Nanobody against an Elusimicrobiota PC4-like domain: interface and mutant notes

The target was the C-terminal domain of a transcriptional coactivator p15 (PC4) protein from an unclassified member of the Elusimicrobiota. PC4 itself is best known as a transcriptional coactivator that binds single-stranded DNA. The binder was a nanobody of 114 residues, and each mutant below was built on the best design available at that point, called the working design.

Target sequence: MNSTLVDKVVKNKLEEIWVSALRNNLVDIRIYFYFPNQPEPKPTKKGIWISFKHIPKLIQAFEKLIANPEALVDVELKSDKKSQLRTYSAKYDNKNLVHIRQFYLKAGEFAPGRGIAFPLDVLPRMIEALKKAAPLDGKV

Starting nanobody sequence: QVQLQESGGGLVQAGGSLRLSCAASGSIRNAKWVGWYRQAPGKQREFVAISAGDLILYAGSVKGRFTISRDNAKNTVYLQMNSLEPEDTAVYYCNVYISGRLYWGQGTQVTVSA

Backbone model:
Amino acid sequence: MNSTLVDKVVKNKLEEIWVSALRNNLVDIRIYFYFPNQPEPKPTKKGIWISFKHIPKLIQAFEKLIANPEALVDVELKSDKKSQLRTYSAKYDNKNLVHIRQFYLKAGEFAPGRGIAFPLDVLPRMIEALKKAAPLDGKV
Amino acid sequence: QVQLQESGGGLVQAGGSLRLSCAASGSIRNAKWVGWYRQAPGKQREFVAISAGDLILYAGSVKGRFTISRDNAKNTVYLQMNSLEPEDTAVYYCNVYISGRLYWGQGTQVTVSA
């Protein structure tokens, strides 16, 4: 697949979030995992493709969250009759997690689908990674 | 457990400078971020600057005028504020993100007179 790696964001000891510009005006945001004795991490199923046109609103949502990191944020980036693309914060145990996730209609209710989650402390680097990606719209 | 105490606030005329300090009761070497926020009267608290490893973010309103830094040996975070404007008047708070938790200081008042 033709792609341009934009940035790598450390999530933890074994995981990075890679932000890549893809053809067809998509951004891939995906967790990569380090296996023992391997110099390069491999992509995982935890990821999402987002149209470039939604990246500015995603950045805005993250900037709103960084401005008030203890508030809950829930922003619908895109929706149609059967699906919603959302970014939101949620508390789990003693951690604030930030999600980018597709929801889809199932049995009359929207249920979570593919996406990623990362701790709040990763958010500053995600903002910068997305700001690096935004100007590449139409250039891959 | 980390306790934070800001100092260095005060009254200053427009165009002037102040340096804020934020002393931490324990090591901040492993903080995932250190930051400054501010709250003006009648307004919500807003972010001013965050240092996360080698990445530094500034609010647009202070970029080029304010500089965040830290000294891990002294467990202290700094905010150098230059070219101050009356709109910078606020209570300034430091925070640190350590071990999955945010810790906040008590705040220091900065007042910029015309």

In the starting design, the nanobody sat against two helical stretches of the target and the loop beside one of them. W33, in CDR1, lay at the center, touching the target's I66, L120, D121 and P124. Next to it, K32 packed against D121. From CDR2, I50 reached I66 and P124, while A52, L55 and L57 lined up along P124, with L55 also touching R125 and E128 and L57 also touching E128. D54 formed a salt bridge with R125, and the backbone of A52 hydrogen-bonded to the same residue. In CDR3, Y97 covered L120 and D121, and L102 rested on P69 and E70. The framework helped too: Y37 hydrogen-bonded to the backbone of I66 and packed on A67 and P69, F47 touched I66, and W104 hydrogen-bonded to E70.

Everything said here about binding is a calculated expectation, and the structures are computed as well; nothing was measured.

The first mutant was D54W/Y97E. D54 in CDR2 held the salt bridge with the target's R125, and Y97 in CDR3 packed on L120 and D121. The pair was predicted to destabilize the complex strongly, and the working design stayed as it was. The model gave no reliable placement for either new side chain. One likely problem is charge: E97 would bring a negative group towards the target's acidic D121, while W54 could not replace the lost salt bridge.

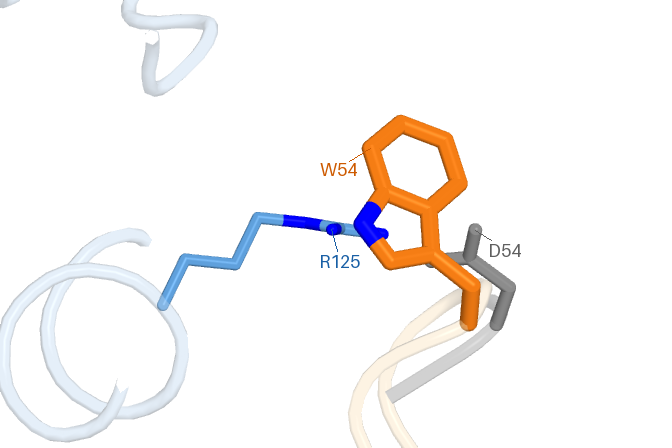
Close-up of D54W laid onto the earlier design's pose, with the old side chain in gray, the new one in orange and the target's R125 in blue. Only one of the repeated predictions is pictured each time, with dashes for its possible hydrogen bonds; the text goes by what most predictions agree on, which may be fewer bonds.

Next came K32G/L102H. K32 packed on D121 from CDR1, and L102, in CDR3, sat on P69 and E70 in the target's loop. The modelled interaction got much weaker, so neither mutation was kept. No trustworthy contacts could be assigned to G32 or H102. Glycine has no side chain to offer D121, and histidine is more polar than the leucine it replaced, which probably suits a contact with P69 less well.

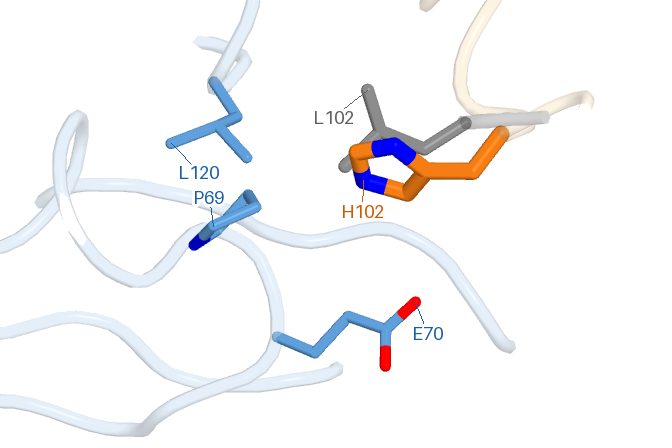
Close-up of L102H, with the target's P69, E70 and L120.

The mutant W33F/L57K changed the central tryptophan, which touched I66, L120, D121 and P124, and a CDR2 leucine that packed on P124 and E128. It was predicted to impair binding severely, and the working design was unchanged. Again the binding mode was too uncertain to read contacts from. Phenylalanine is aromatic but smaller than tryptophan, so it may have covered less of this mostly apolar patch; the share owed to K57 cannot be separated.

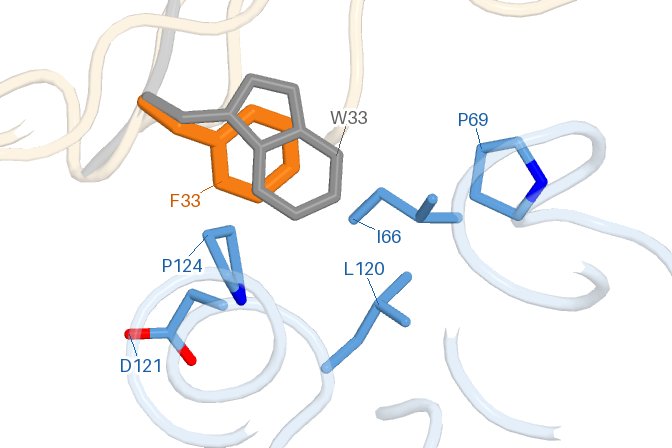
Close-up of W33F laid onto the earlier design's pose, with the target's I66, P69, L120, D121 and P124.

L55F/L57V altered two neighbors in CDR2. L55 packed on P124, R125 and E128, and L57 on P124 and E128. Together the mutations were predicted to destabilize the complex by a wide margin, and both were dropped. The model did not settle on a dependable position for either residue. Valine is shorter than leucine and may have filled less space near P124, but this mutant alone could not say which change did the harm.

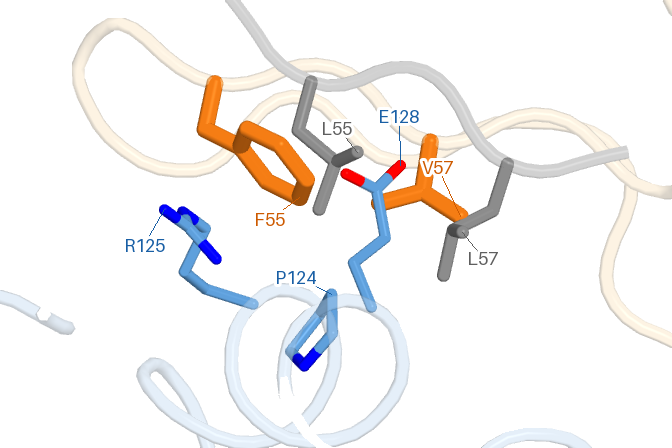
Close-up of L55F and L57V, with the target's P124, R125 and E128.

D54L/Y97L returned to the two positions of the first mutant, this time with leucine at both. D54 still made its salt bridge with R125, and Y97 still packed on L120 and D121. The predicted binding was essentially unchanged, and the working design stayed in place. L54 had no lasting contact with the target, L97 kept only D121, and W33 no longer touched D121. Leucine is uncharged, so it avoids the repulsion suspected for E97; why the lost contacts cost so little is not clear from the model.

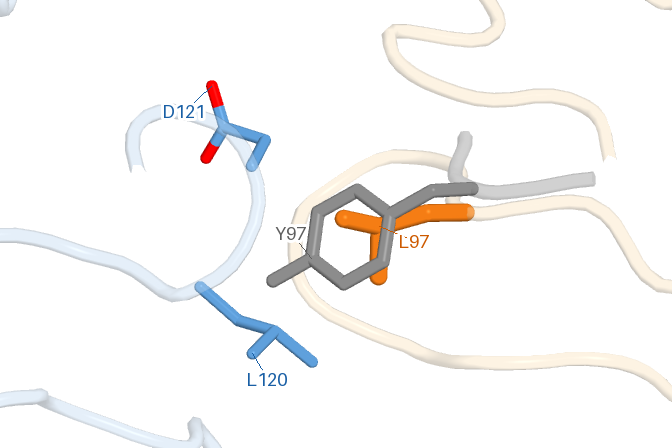
Close-up of Y97L, with the target's L120 and D121.

The next mutant, L55F/Y97P, put phenylalanine at the CDR2 position that touched P124, R125 and E128, and proline at the CDR3 position that packed on L120 and D121. It was predicted to stabilize the complex greatly, so F55 and P97 both entered the working design. F55 now touched only P124 and P97 only D121. The salt bridge from D54 to R125 was gone, as were the contacts of Y37 with A67 and L57 with P124. In exchange, K32 reached V122, the backbone of S99 hydrogen-bonded to D121, and the backbones of G100 and N96 bonded to each other. These new CDR3 hydrogen bonds may explain the gain, but the two mutations were not separated.

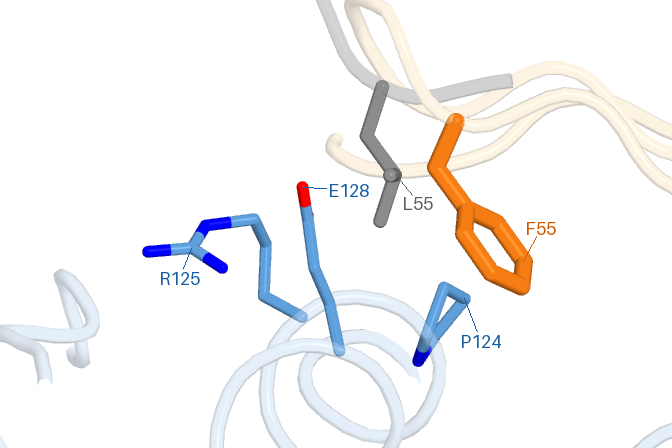
Close-up of L55F, with the target's P124, R125 and E128.

S99N/L102P followed, both in CDR3. The backbone of S99 hydrogen-bonded to D121, and L102 packed on P69, E70 and N96. The modelled interaction became far weaker, and the working design kept S99 and L102. Neither new residue had a placement that could be trusted. Proline is a smaller apolar residue than leucine and may have covered the target's loop less fully, though N99 changed at the same time.

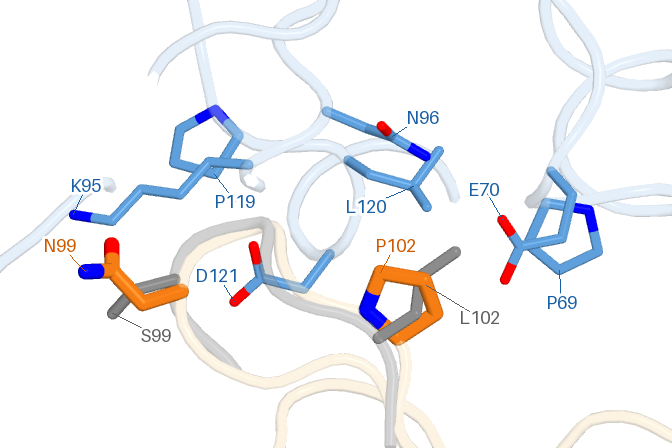
Close-up of S99N and L102P, with the target's P69, E70, K95, N96, P119, L120 and D121.

A52V/N95Y changed a small CDR2 residue that packed on P124 and a CDR3 asparagine that only grazed P69. Binding was predicted to suffer badly, and both mutations were left out. The model offered no firm contacts for V52 or Y95. Both replacements are bulkier than the originals, so crowding is a reasonable guess.

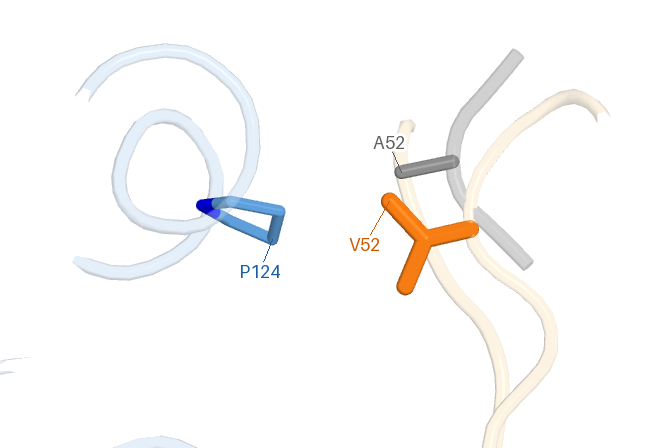
Close-up of A52V, with the target's P124.

In K32R/S99N, one positively charged CDR1 residue replaced another, and S99N was tried again. K32 packed on D121 and V122, while the backbone of S99 hydrogen-bonded to D121. The mutant was predicted to improve binding, and R32 and N99 were carried forward. R32 kept its packing, formed a salt bridge with D121 and hydrogen-bonded to the backbone of V10 and K11 on a target strand. N99 kept the old backbone bond, and F55 gained contact with E128. The new contacts point towards R32, whose positive charge complements D121, although the pair was not split.

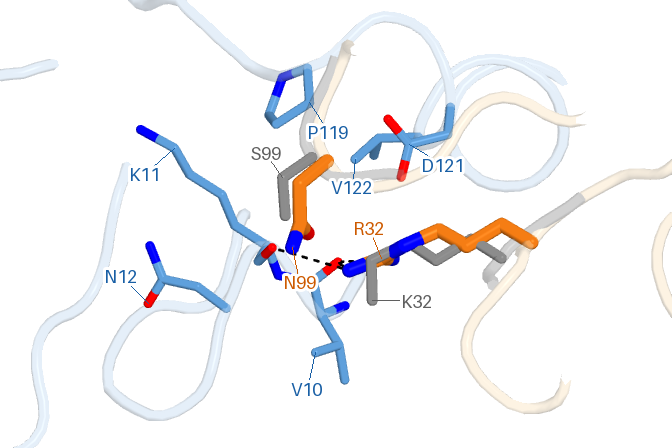
Close-up of K32R and S99N, with the target's V10, K11, N12, P119, D121 and V122.

A52S/P97N placed serine where A52 packed on P124, and asparagine where P97 packed on D121. The complex was predicted to be about as stable as before, so the working design did not change. S52 still touched P124, and N97 packed on L120 as well as D121. F47 gained I66, R101 gained K95, and L102 exchanged N96 for L120. Serine is close to alanine in size, which may be why it was tolerated; the extra contacts brought no clear predicted benefit.

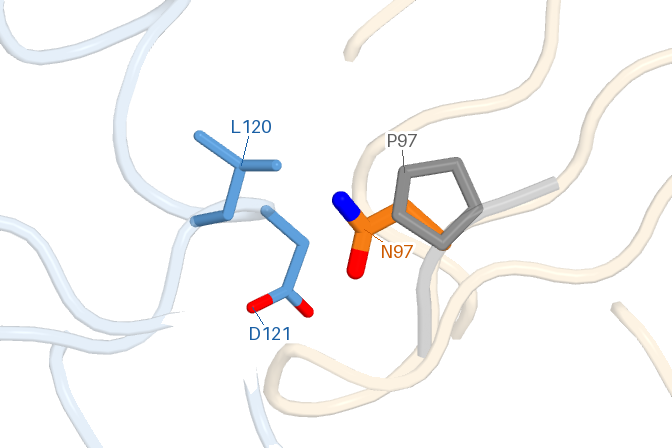
Close-up of P97N, with the target's L120 and D121.

R32Y/F55G removed the arginine that bonded to V10, K11 and D121 and packed on V122, along with the phenylalanine that packed on P124 and E128. The mutant was predicted to destabilize the complex heavily, and R32 and F55 remained. Y32 packed on R125 instead, and G55 had no stable contact with the target. The pair gave up both a positive charge near D121 and an apolar side chain near P124, a likely reason for the loss.

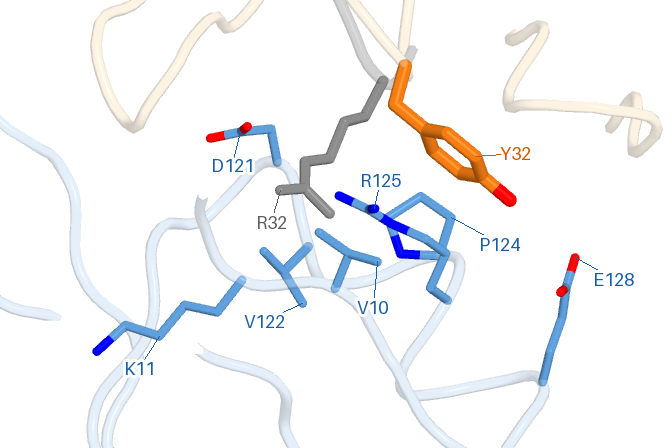
Close-up of R32Y, with the target's V10, K11, D121, V122, P124, R125 and E128.

A52I/N99D tested a larger apolar residue at the P124 contact and an acid at the position whose backbone hydrogen-bonded to D121. Predicted binding dropped sharply, and neither mutation was adopted. I52 still packed on P124, but F55 lost it. D99 kept the backbone bond and added a salt bridge with K95. That bridge did not rescue the mutant, perhaps because D99 also placed a second negative charge near D121.

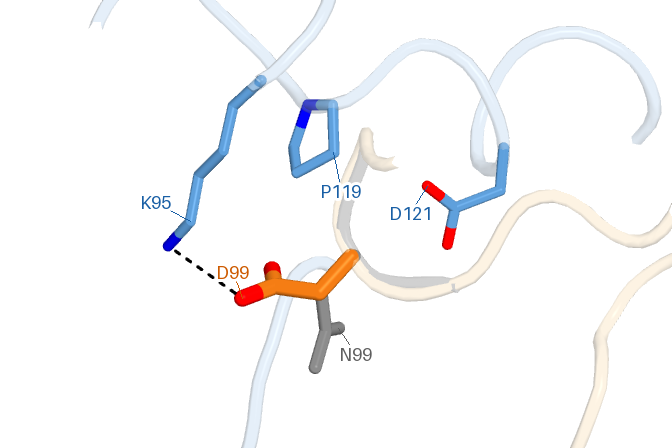
Close-up of N99D, with the target's K95, P119 and D121.

R32L/W33Y changed adjacent CDR1 residues: the arginine bonded to V10, K11 and D121, and the tryptophan packed on I66, L120, D121 and P124. The modelled interaction weakened greatly, and the working design held. L32 packed on D121 and V122 but could form no salt bridge. Y33 kept L120, D121 and P124 yet lost I66, a contact F47 picked up. Losing the charge at 32 and the larger aromatic surface at 33 probably both hurt.

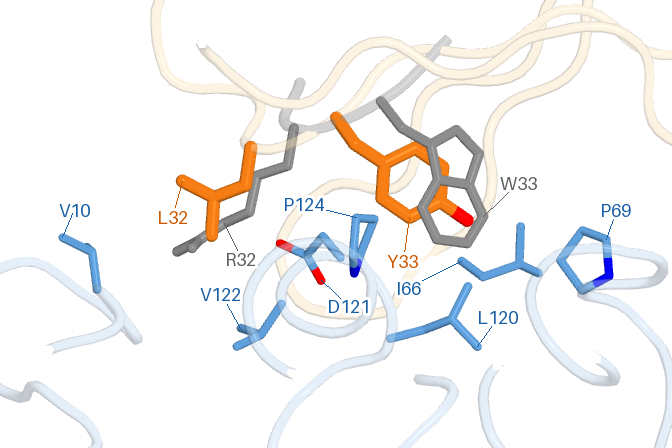
Close-up of R32L and W33Y, with the target's V10, I66, P69, L120, D121, V122 and P124.

N95R/L102W enlarged two CDR3 residues. N95 made only marginal contact with P69, and L102 packed on P69, E70 and N96. The mutant was predicted to impair binding severely, and both original residues stayed. No reliable contacts were seen for R95 or W102. Their much greater size may not have fitted near the target's loop.

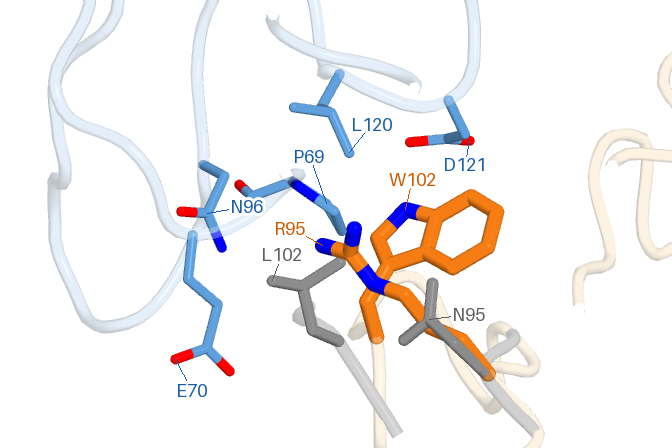
Close-up of N95R and L102W laid onto the earlier design's pose, with the target's P69, E70, N96, L120 and D121.

I50M/F55H kept to CDR2, where I50 packed on I66 and F55 on P124 and E128. The complex was predicted to become less stable, a plain loss but not among the largest, and the working design was kept. M50 still packed on I66, whereas H55 had only a fleeting contact with P124. Histidine is more polar than phenylalanine, so it probably suited the P124 contact less well.

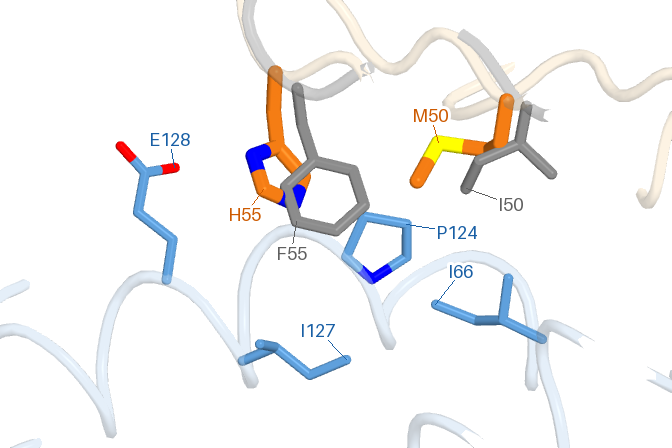
Close-up of I50M and F55H, with the target's I66, P124, I127 and E128.

F55L/P97N restored leucine where F55 packed on P124 and E128, and again put asparagine where P97 packed on D121. The mutant was predicted to bind better, and L55 and N97 joined the working design. L55 touched P124, R125 and E128, and N97 packed on L120 and D121. The D54 salt bridge and the A52 backbone hydrogen bond, both to R125, returned, while F47 exchanged A67 for I66 and L102 lost N96. Since P97N had brought no clear change beside A52S, the leucine may have contributed much of the gain, but S52 could have masked a benefit from N97.

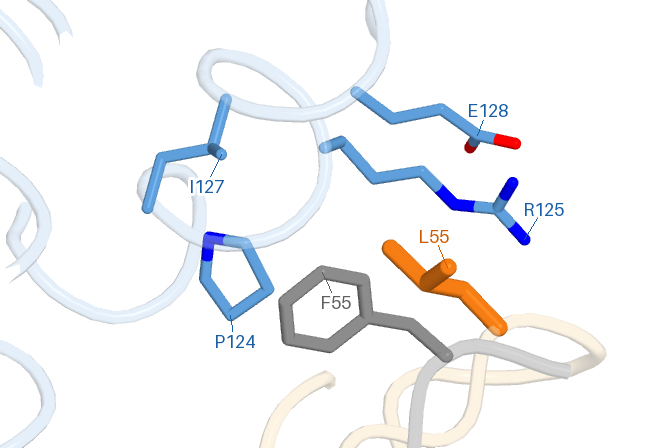
Close-up of F55L, with the target's P124, R125, I127 and E128.

R32G/L57K removed the arginine that bonded to V10, K11 and D121, and put a charged residue where L57 made only slight contact with I66 and P124. Predicted binding stayed level, and the working design was retained. The backbone of G32 hydrogen-bonded to D121, while K57 packed on I66 and formed a salt bridge with the target's E63. That new charge pairing may have offset the loss of R32.

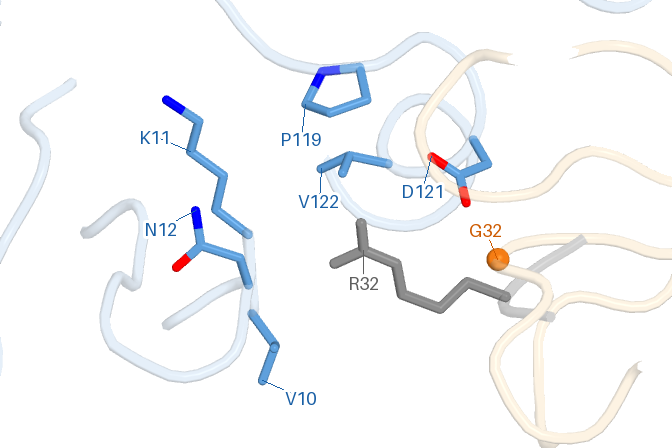
Close-up of R32G, with the target's V10, K11, N12, P119, D121 and V122.

The best design overall was therefore the one that carried R32, L55, N97 and N99. As L55 was also the original residue, it differed from the start by K32R, Y97N and S99N, and it was predicted to bind far better than the starting design.

Final nanobody sequence: QVQLQESGGGLVQAGGSLRLSCAASGSIRNARWVGWYRQAPGKQREFVAISAGDLILYAGSVKGRFTISRDNAKNTVYLQMNSLEPEDTAVYYCNVNINGRLYWGQGTQVTVSA

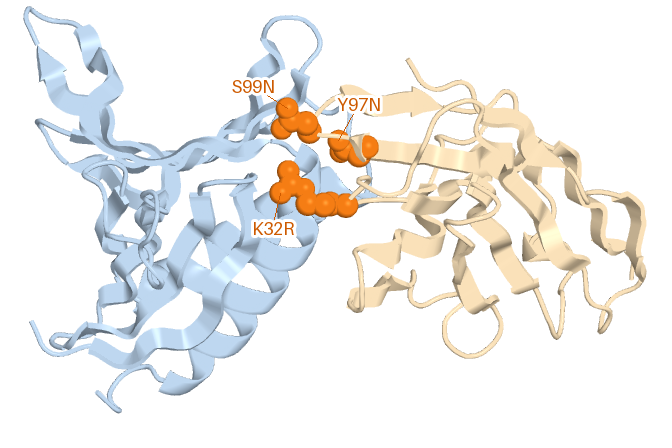
The whole final complex, with the target in pale blue, the binder in pale orange and the side chains that differ from the start as orange spheres.

For this target, the predictions favor a large aromatic center with apolar contacts around it and well-placed charges at the edges. W33 covers I66, P69, L120, D121 and P124; F33 and Y33 both appeared only in strongly weakened pairs, so tryptophan is the safer choice. Along the helix holding P124, R125 and E128, position 55 wants an apolar side chain: leucine and phenylalanine both appeared in improved designs, while glycine and histidine came in weakened ones. Position 52 seems to want a small residue, since alanine and serine were tolerated but valine and isoleucine were not, each in company with another mutation.

Near D121, the predictions favor arginine at 32, although glycine was tolerated there alongside L57K. Acids are best avoided nearby: E97 and D99 both occurred in strongly weakened pairs. Position 97 accepted leucine without clear change, and proline and asparagine both featured in improved designs, so a tyrosine is not needed there. At 99, asparagine keeps the backbone hydrogen bond to D121. D54 can pair with R125, but that salt bridge is a bonus, because one large predicted gain came without it.

By the target's P69 and E70, leucine at 102 is the choice to keep, as histidine, proline and tryptophan all came with large predicted losses. N95 is best left alone, since tyrosine and arginine fared no better. At 57, leucine is the cautious choice: valine came with a large loss, and lysine with a large loss once and no clear change once. Because every mutant changed two positions, these remain preferences to test singly, not settled rules.